Scientist: The target is a bacterial FHA domain-containing protein: MHAVLVIERGSSAGKQFSLSDEQSNIGRWDAEGGVFPDVDLDSDDPEAKVSRRHARISRRDGQYAIEDLGSTNGTFVNRGRRLAPGNSQPLQDGDEIIVGKTFLRFRVAK

The starting binder is a nanobody: EVQLLESGGGEVQPGGSLRLSCAASGFTISDYNMSWYRQAPGKQREWVSIIGPTGRTAYAESVKGRFTISRDNAKNTLYLQMSSLRAEDTAVYYCARLRSSFGGPRQPSAAAYWGQGTLVTVKP

Predicted complex (target, then binder):
Amino acid sequence: MHAVLVIERGSSAGKQFSLSDEQSNIGRWDAEGGVFPDVDLDSDDPEAKVSRRHARISRRDGQYAIEDLGSTNGTFVNRGRRLAPGNSQPLQDGDEIIVGKTFLRFRVAK
Amino acid sequence: EVQLLESGGGEVQPGGSLRLSCAASGFTISDYNMSWYRQAPGKQREWVSIIGPTGRTAYAESVKGRFTISRDNAKNTLYLQMSSLRAEDTAVYYCARLRSSFGGPRQPSAAAYWGQGTLVTVKP
Repeated sequence: MHAVLVIERGSSAGKQFSLSDEQSNIGRWDAEGGVFPDVDLDSDDPEAKVSRRHARISRRDGQYAIEDLGSTNGTFVNRGRRLAPGNSQPLQDGDEIIVGKTFLRFRVAK
Repeated sequence: EVQLLESGGGEVQPGGSLRLSCAASGFTISDYNMSWYRQAPGKQREWVSIIGPTGRTAYAESVKGRFTISRDNAKNTLYLQMSSLRAEDTAVYYCARLRSSFGGPRQPSAAAYWGQGTLVTVKP
């Protein structure tokens, strides 16, 4: 584990997802459609605002970036503009990430 | 170093049950999608089941309702509980750690690491 995402709001607040690979896919599991994201928000997204293939966090040389994968409801970092699909944006320790209606805190592990 | 070690294979009568284990070292199994695959003699390796980091599971249609994937995070061990075993379940069973992918586990190329396998034989 080199980083963690922590849900910050709602009934799932405090729930953590370990980021352990060079890429981590965020979305909702869909076994019929063959979609199995590393960060599976299906149980934490009761309004279904997270896409099956929503976003991806990449790690290269200790640097992090996030990109939106064509999500329906968008990906936002620190309440900024909706990320344009396919464009990577730098991600720093302590950043807030919003995917759909799910609020996540990004923490780099020591 | 990533290592996966399967155990629990053996001979069993039709309709019987068997529990396979996969001891993992060098990583935390709850951080990854983990799967079981199997390969019958003369056949291609095929996907059996997957468990995700949050504990969500999925199964190949041929085993749904008969097999249960699970894990023990404290022991860093993956399990496959097999019941209602049939002759067509005879195979070498492999534990796998999957790479991050949207393509799913059905292709063996989805696996980044494999165990050495454990043989399950369902007697005639």

Where do they meet?

Colleague: On a patch of target strands and loops. Numbering runs sequentially along each chain, with no antibody scheme. In the binder's CDR1, D31 and Y32 lie against target S20, and N33 hydrogen-bonds to the backbone of target F36. In CDR2, I50 rests on target W29 and F36, while R56 forms salt bridges with target D40 and D42. CDR3 reaches target N25, F36, D38 and R53. Every structure and outcome here is a computed prediction, and none comes from measurement.

Scientist: The first trial is G52E in CDR2, where the glycine only grazes target W29. What happens?

Colleague: Predicted binding is far weaker, so the starting design remains the template, meaning the best design so far. No reliable pose emerges. Glutamate may be too large, or unwelcome near the acidic target D40, but that is conjecture.

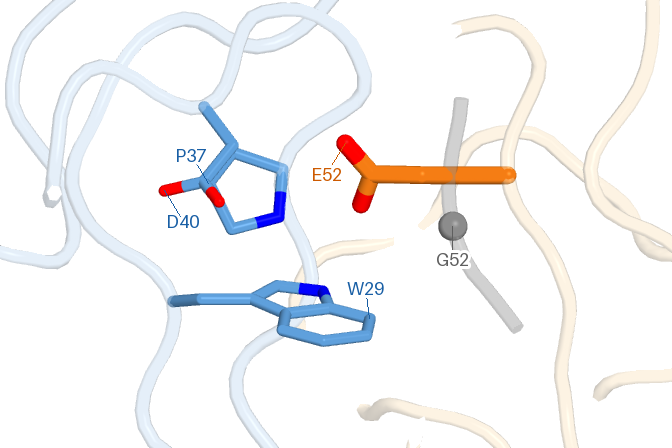
Close-up of G52E with target W29, P37 and D40, showing the old side chain in gray, the new one in orange and target residues in blue. Throughout, dashed lines are the polar contacts of just the one model drawn; the text goes by what most predictions agree on, which may be fewer bonds.

Scientist: Y32 in CDR1 rests against target S20. How does Y32H fare?

Colleague: It is about level by the score, and the template keeps tyrosine. Histidine makes only faint contact with target S20 and D21, while binder R97 gains a salt bridge to D21. The loss and gain may cancel.

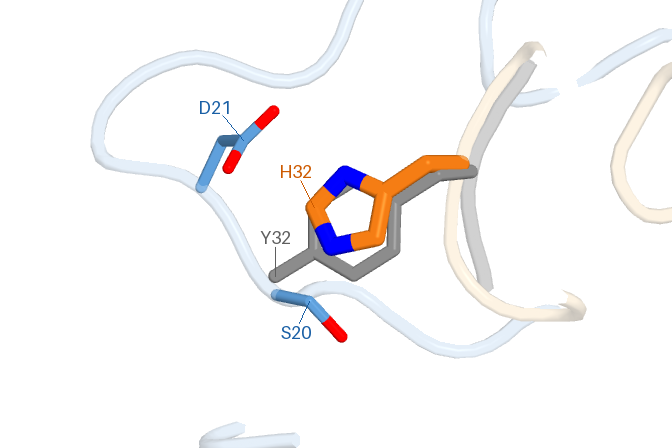
Y32H beside target S20 and D21.

Scientist: What about P105G in CDR3? The proline lies against target F36.

Colleague: That design is predicted to bind better and becomes the template. G105 forms a backbone-to-backbone hydrogen bond with target G34. Binder Y32 gains contact with target D21, though D31 loses its bond to target S18. Removing the proline ring frees an amide NH and loosens the loop, which may help the backbones meet.

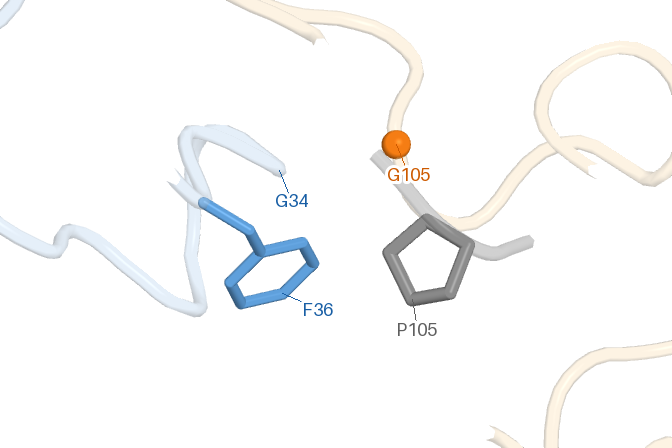
P105G with target G34 and F36.

Scientist: I50 in CDR2 sits on target W29 and F36. What does I50R do?

Colleague: Predicted binding is weaker, so isoleucine stays. Arginine still touches both rings and hydrogen bonds appear elsewhere, but binder D31 loses its hold on target S20. This aromatic patch probably suits a compact hydrophobic side chain better than a charge that is costly to bury.

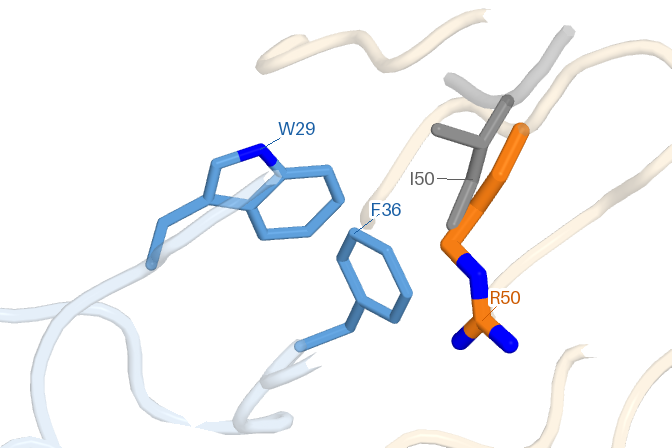
I50R with target W29 and F36.

Scientist: And G105S, replacing the glycine whose backbone bonds to target G34?

Colleague: Predicted binding is essentially unchanged, and G105 is kept. Serine merely brushes G34, without the hydrogen bond. That suggests the earlier gain owes more to removing proline than to that particular bond.

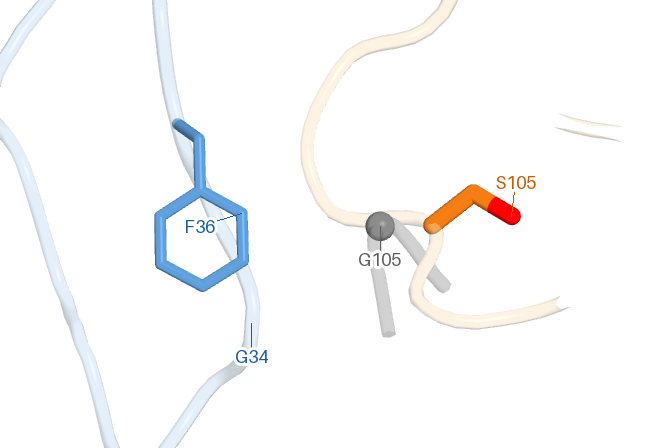
G105S near target G34 and F36.

Scientist: S101 in CDR3 has only slight contact with target N25 and F36. What comes of S101G?

Colleague: It is superior by the score and joins P105G in the template. The G101 backbone hydrogen-bonds to target D38 and to the backbone of target Q23. Binder W47 and G103 gain contacts with target F36, while S100 loses its bond to D38. Glycine probably lets the loop adopt a shape that brings its main chain closer to the target.

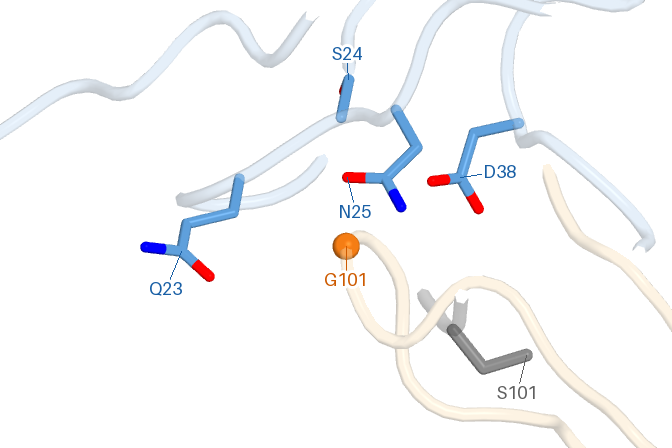
S101G with target Q23, S24, N25 and D38, the old binder laid onto the new pose.

Scientist: N33 in CDR1 hydrogen-bonds to the backbone of target F36. What if N33Q lengthens that side chain?

Colleague: It is predicted to bind worse and is dropped. Glutamine bonds to the backbones of target F36 and P37 and leans on F36, but binder G103 loses its bond to F36, and D31 its bond to target S20. The extra length may disturb the fit of the surrounding loops.

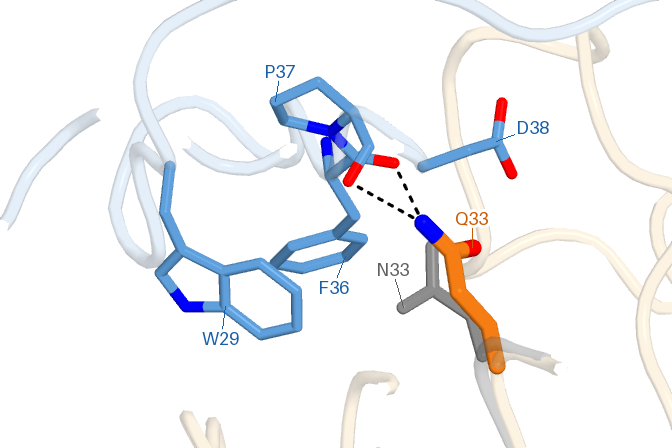
N33Q among target W29, F36, P37 and D38.

Scientist: G52L puts a hydrophobic side chain where glycine skims target W29. How does that go?

Colleague: It is far inferior by the score, and the template stands. Leucine contacts target W29, F36 and D40, but binder I50 comes off W29 and R106 loses its bond to the backbone of target E32. Leucine seems to wedge itself in at the expense of existing contacts.

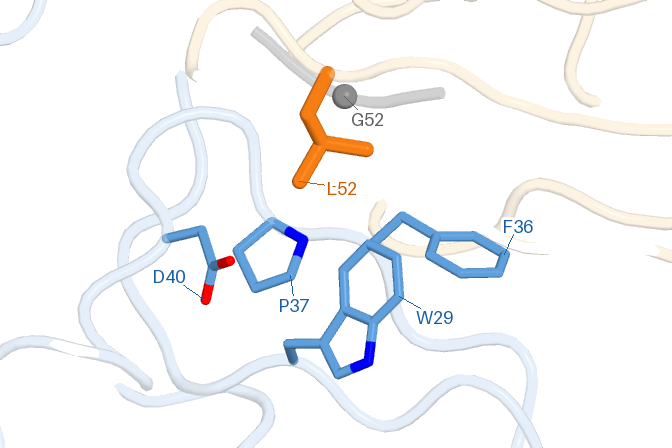
G52L with target W29, F36, P37 and D40.

Scientist: The G101 backbone bonds to target Q23 and D38. What is the effect of G101Y?

Colleague: Weaker predicted binding, so glycine remains. Tyrosine loses both bonds and hardly reaches target N25 and F36, while binder W47 parts from F36. The ring apparently offers little in return for the lost backbone fit.

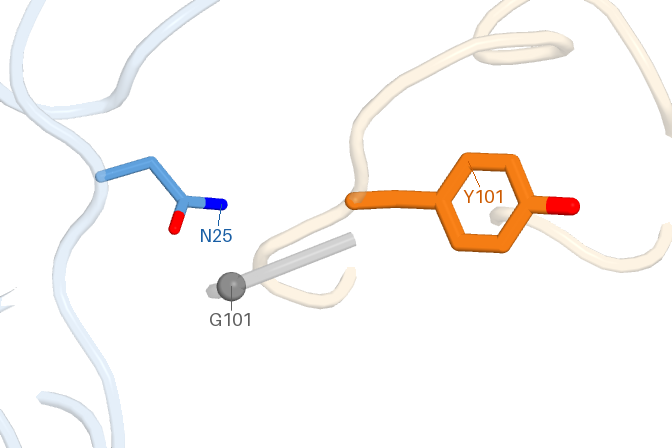
G101Y beside target N25, the old binder laid onto the new pose.

Scientist: And G101N, a smaller, polar substitution for the same backbone-bonded glycine?

Colleague: This is also predicted to bind worse and is set aside. Asparagine just grazes target N25, and the bonds to Q23 and D38 vanish again, although binder F102 gains packing. With serine, tyrosine and asparagine all behind glycine, the likely need here is backbone freedom or room.

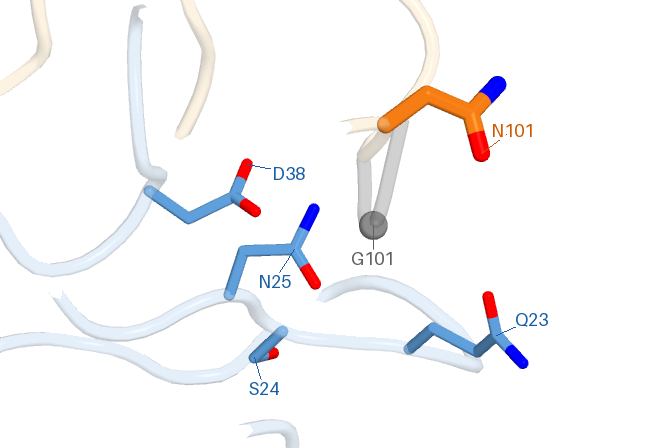
G101N with target Q23, S24, N25 and D38.

Scientist: Nearby, the backbone of G103 bonds to target R53 and the backbone of target F36. How does G103L compare?

Colleague: It is predicted to bind about equally well and is not adopted. Leucine keeps the bond to R53 and lies against that residue, perhaps making up for the lost bond to F36.

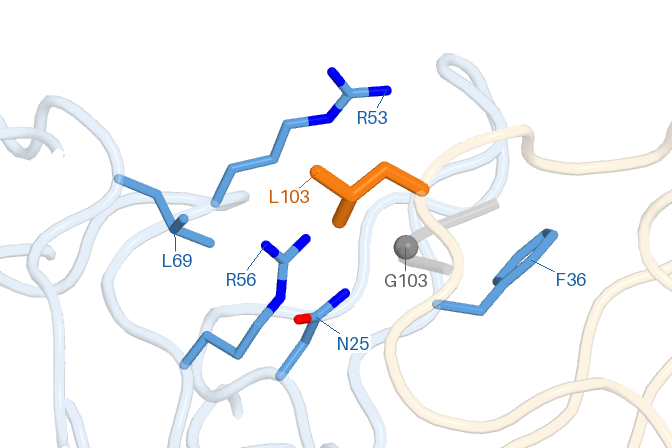
G103L among target N25, F36, R53, R56 and L69.

Scientist: Y32K places a positive charge where tyrosine touches target S20. What follows?

Colleague: The design is inferior by the score, so Y32 stays. Lysine hydrogen-bonds to S20 and forms a salt bridge with target D21. However, binder D31 loses its bond to S20, and W47 and A58 lose contact with target F36. Salt bridges must compete with water, and this one may not repay those losses.

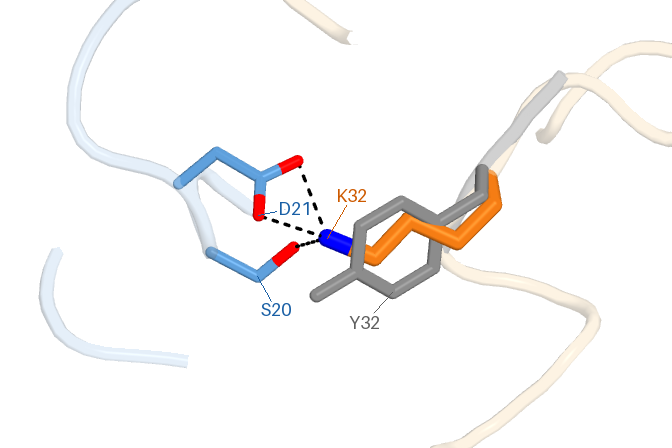
Y32K with target S20 and D21.

Scientist: P53 in CDR2 scarcely contacts target D38. What about P53Q?

Colleague: Predicted binding is stronger, and the substitution enters the template. Glutamine rests on target S18 and hydrogen-bonds to the backbones of S18 and D38. Binder D31, T54 and T57 gain contacts with target S18, F17 and W29 respectively, though D31 loses its bond to S20. The amide probably helps by bridging separate stretches of target backbone.

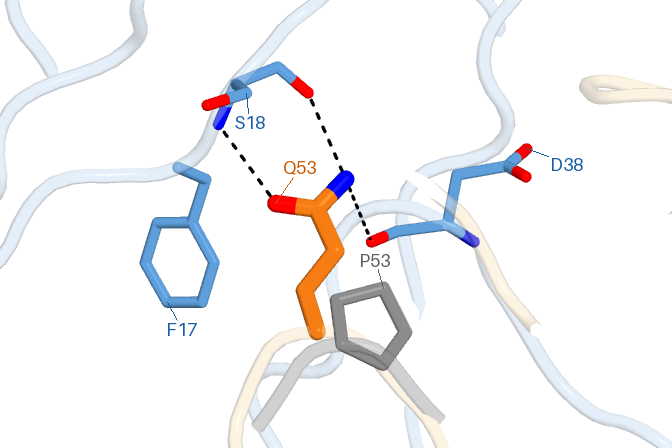
P53Q with target F17, S18 and D38.

Scientist: With Q53 next door, what does G52W do to the glycine that lightly touches target W29?

Colleague: The design is predicted to bind far worse and is discarded. There is no dependable pose from which to read contacts, but the indole ring plausibly has nowhere to fit.

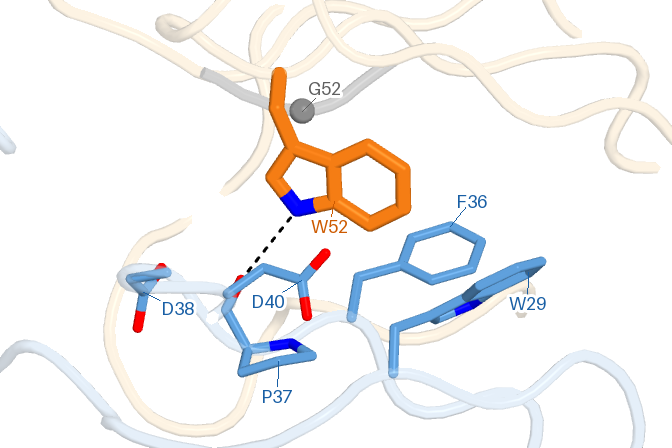
G52W with target W29, F36, P37, D38 and D40.

Scientist: Binder R56 in CDR2 lies on target W29, pairs with D40 and D42, and hydrogen-bonds to S43. How does R56L turn out?

Colleague: About the same by the score, and the template retains arginine. Leucine sits against target W29, D40 and D42, and binder T54 gains a hydrogen bond to D40. The salt bridges thus seem replaceable, perhaps because packing supplies much of this position's value.

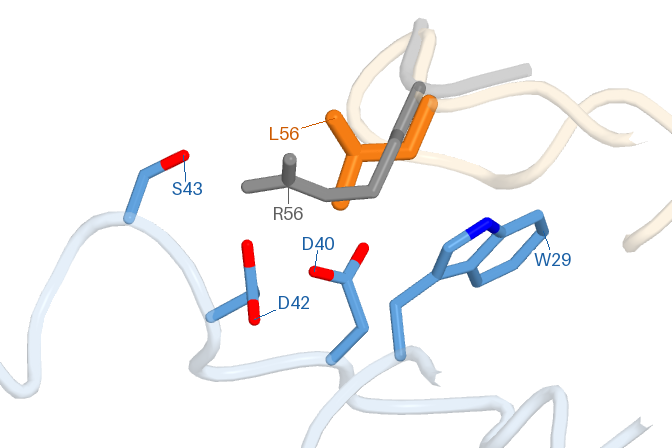
R56L beside target W29, D40, D42 and S43.

Scientist: N33Y puts a ring in place of the asparagine bonded to the backbone of target F36. What is predicted?

Colleague: Much weaker binding is predicted, so N33 stays. Tyrosine contacts target W29, F36 and P37 and bonds to the P37 backbone. Meanwhile binder W47 leaves F36, Q53 loses its bond to target D38, and R56 its bond to target S43. As with glutamine, a larger residue appears to unsettle its neighbors.

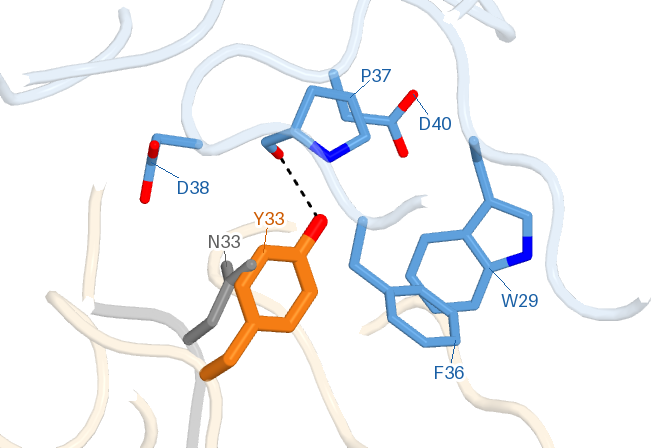
N33Y among target W29, F36, P37, D38 and D40.

Scientist: S100 in CDR3 touches target D21 and, in this template, hydrogen-bonds to D38. What does S100W give?

Colleague: A design that is inferior by the score and is not kept. Tryptophan only skims target D21, Q23, N25 and D38, and the hydrogen bond is gone. A small hydroxyl probably suits this polar, acidic spot better than a large ring.

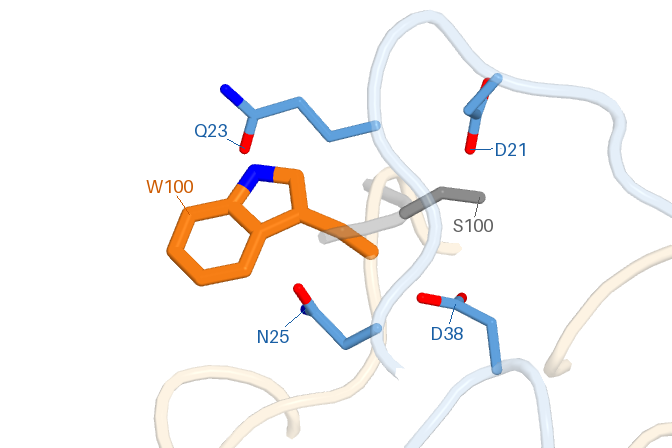
S100W with target D21, Q23, N25 and D38.

Scientist: How about G52V, a shorter, branched replacement for the glycine at the edge of target W29?

Colleague: Predicted binding is far weaker, and glycine is retained. Valine meets W29, but binder I50 loses that contact, and Q53 and R56 lose bonds to target D38 and S43 respectively. Charged, aliphatic and aromatic replacements all fare badly, which points to a lack of space.

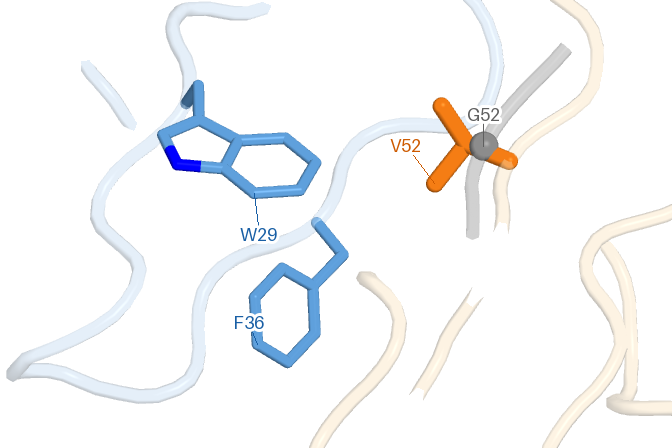
G52V beside target W29 and F36.

Scientist: G103 now bonds through its backbone to target R53. What happens with G103Y?

Colleague: Predicted binding hardly changes, and the template stays as it is. Tyrosine lies against target N25, R53 and L69 but lacks the backbone bond. As with leucine, there seems to be room for bulk, with new packing offsetting lost bonding.

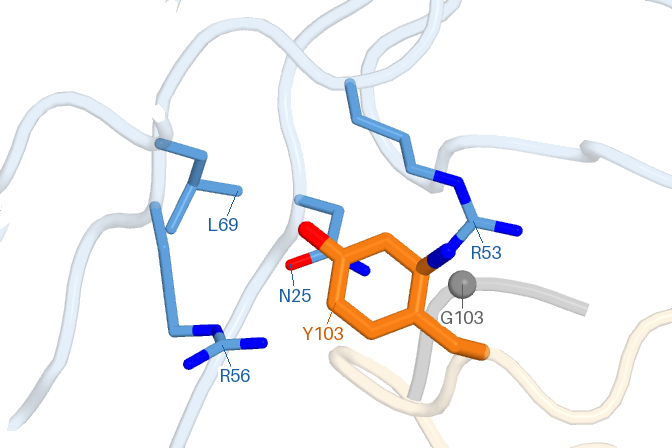
G103Y with target N25, R53, R56 and L69.

Scientist: Which design comes out best overall?

Colleague: The one carrying P53Q/S101G/P105G. It is predicted to bind far better than the start, and its interface is modelled with confidence. Its sequence is: EVQLLESGGGEVQPGGSLRLSCAASGFTISDYNMSWYRQAPGKQREWVSIIGQTGRTAYAESVKGRFTISRDNAKNTLYLQMSSLRAEDTAVYYCARLRSGFGGGRQPSAAAYWGQGTLVTVKP

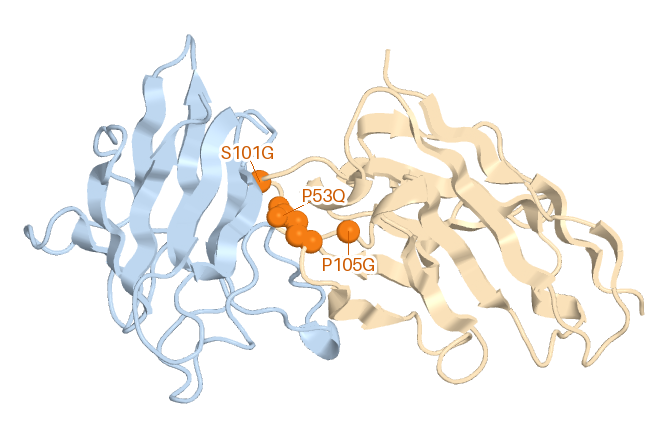
The whole final complex, with the target pale blue, the binder pale orange and the side chains that differ from the start as orange spheres.

Scientist: So what does this target want from a binder?

Colleague: The predictions favor hydrophobic cover for target W29 and F36, surrounded by hydrogen bonds, many of them to the target's backbone. Binder I50 supplies that cover with A58 and framework W47, although of these only I50 is varied, and it beats arginine. The favored polar residues are a short amide at binder position 33, a longer one at 53 reaching target S18 and D38, and a small hydroxyl at 100. Glycine is preferred at 101 and above all at 52, while 105 does better with glycine or serine than with proline.

Other binder positions look tolerant: 56 accepts arginine or leucine, 103 accepts glycine, leucine or tyrosine, and 32 accepts tyrosine or histidine. The predictions argue against a side chain at 52, extra bulk at 33, 100 or 101, and positive charge at 32 or 50. They also favor judging a substitution across the whole interface, since a residue can gain contacts of its own while its neighbors lose theirs.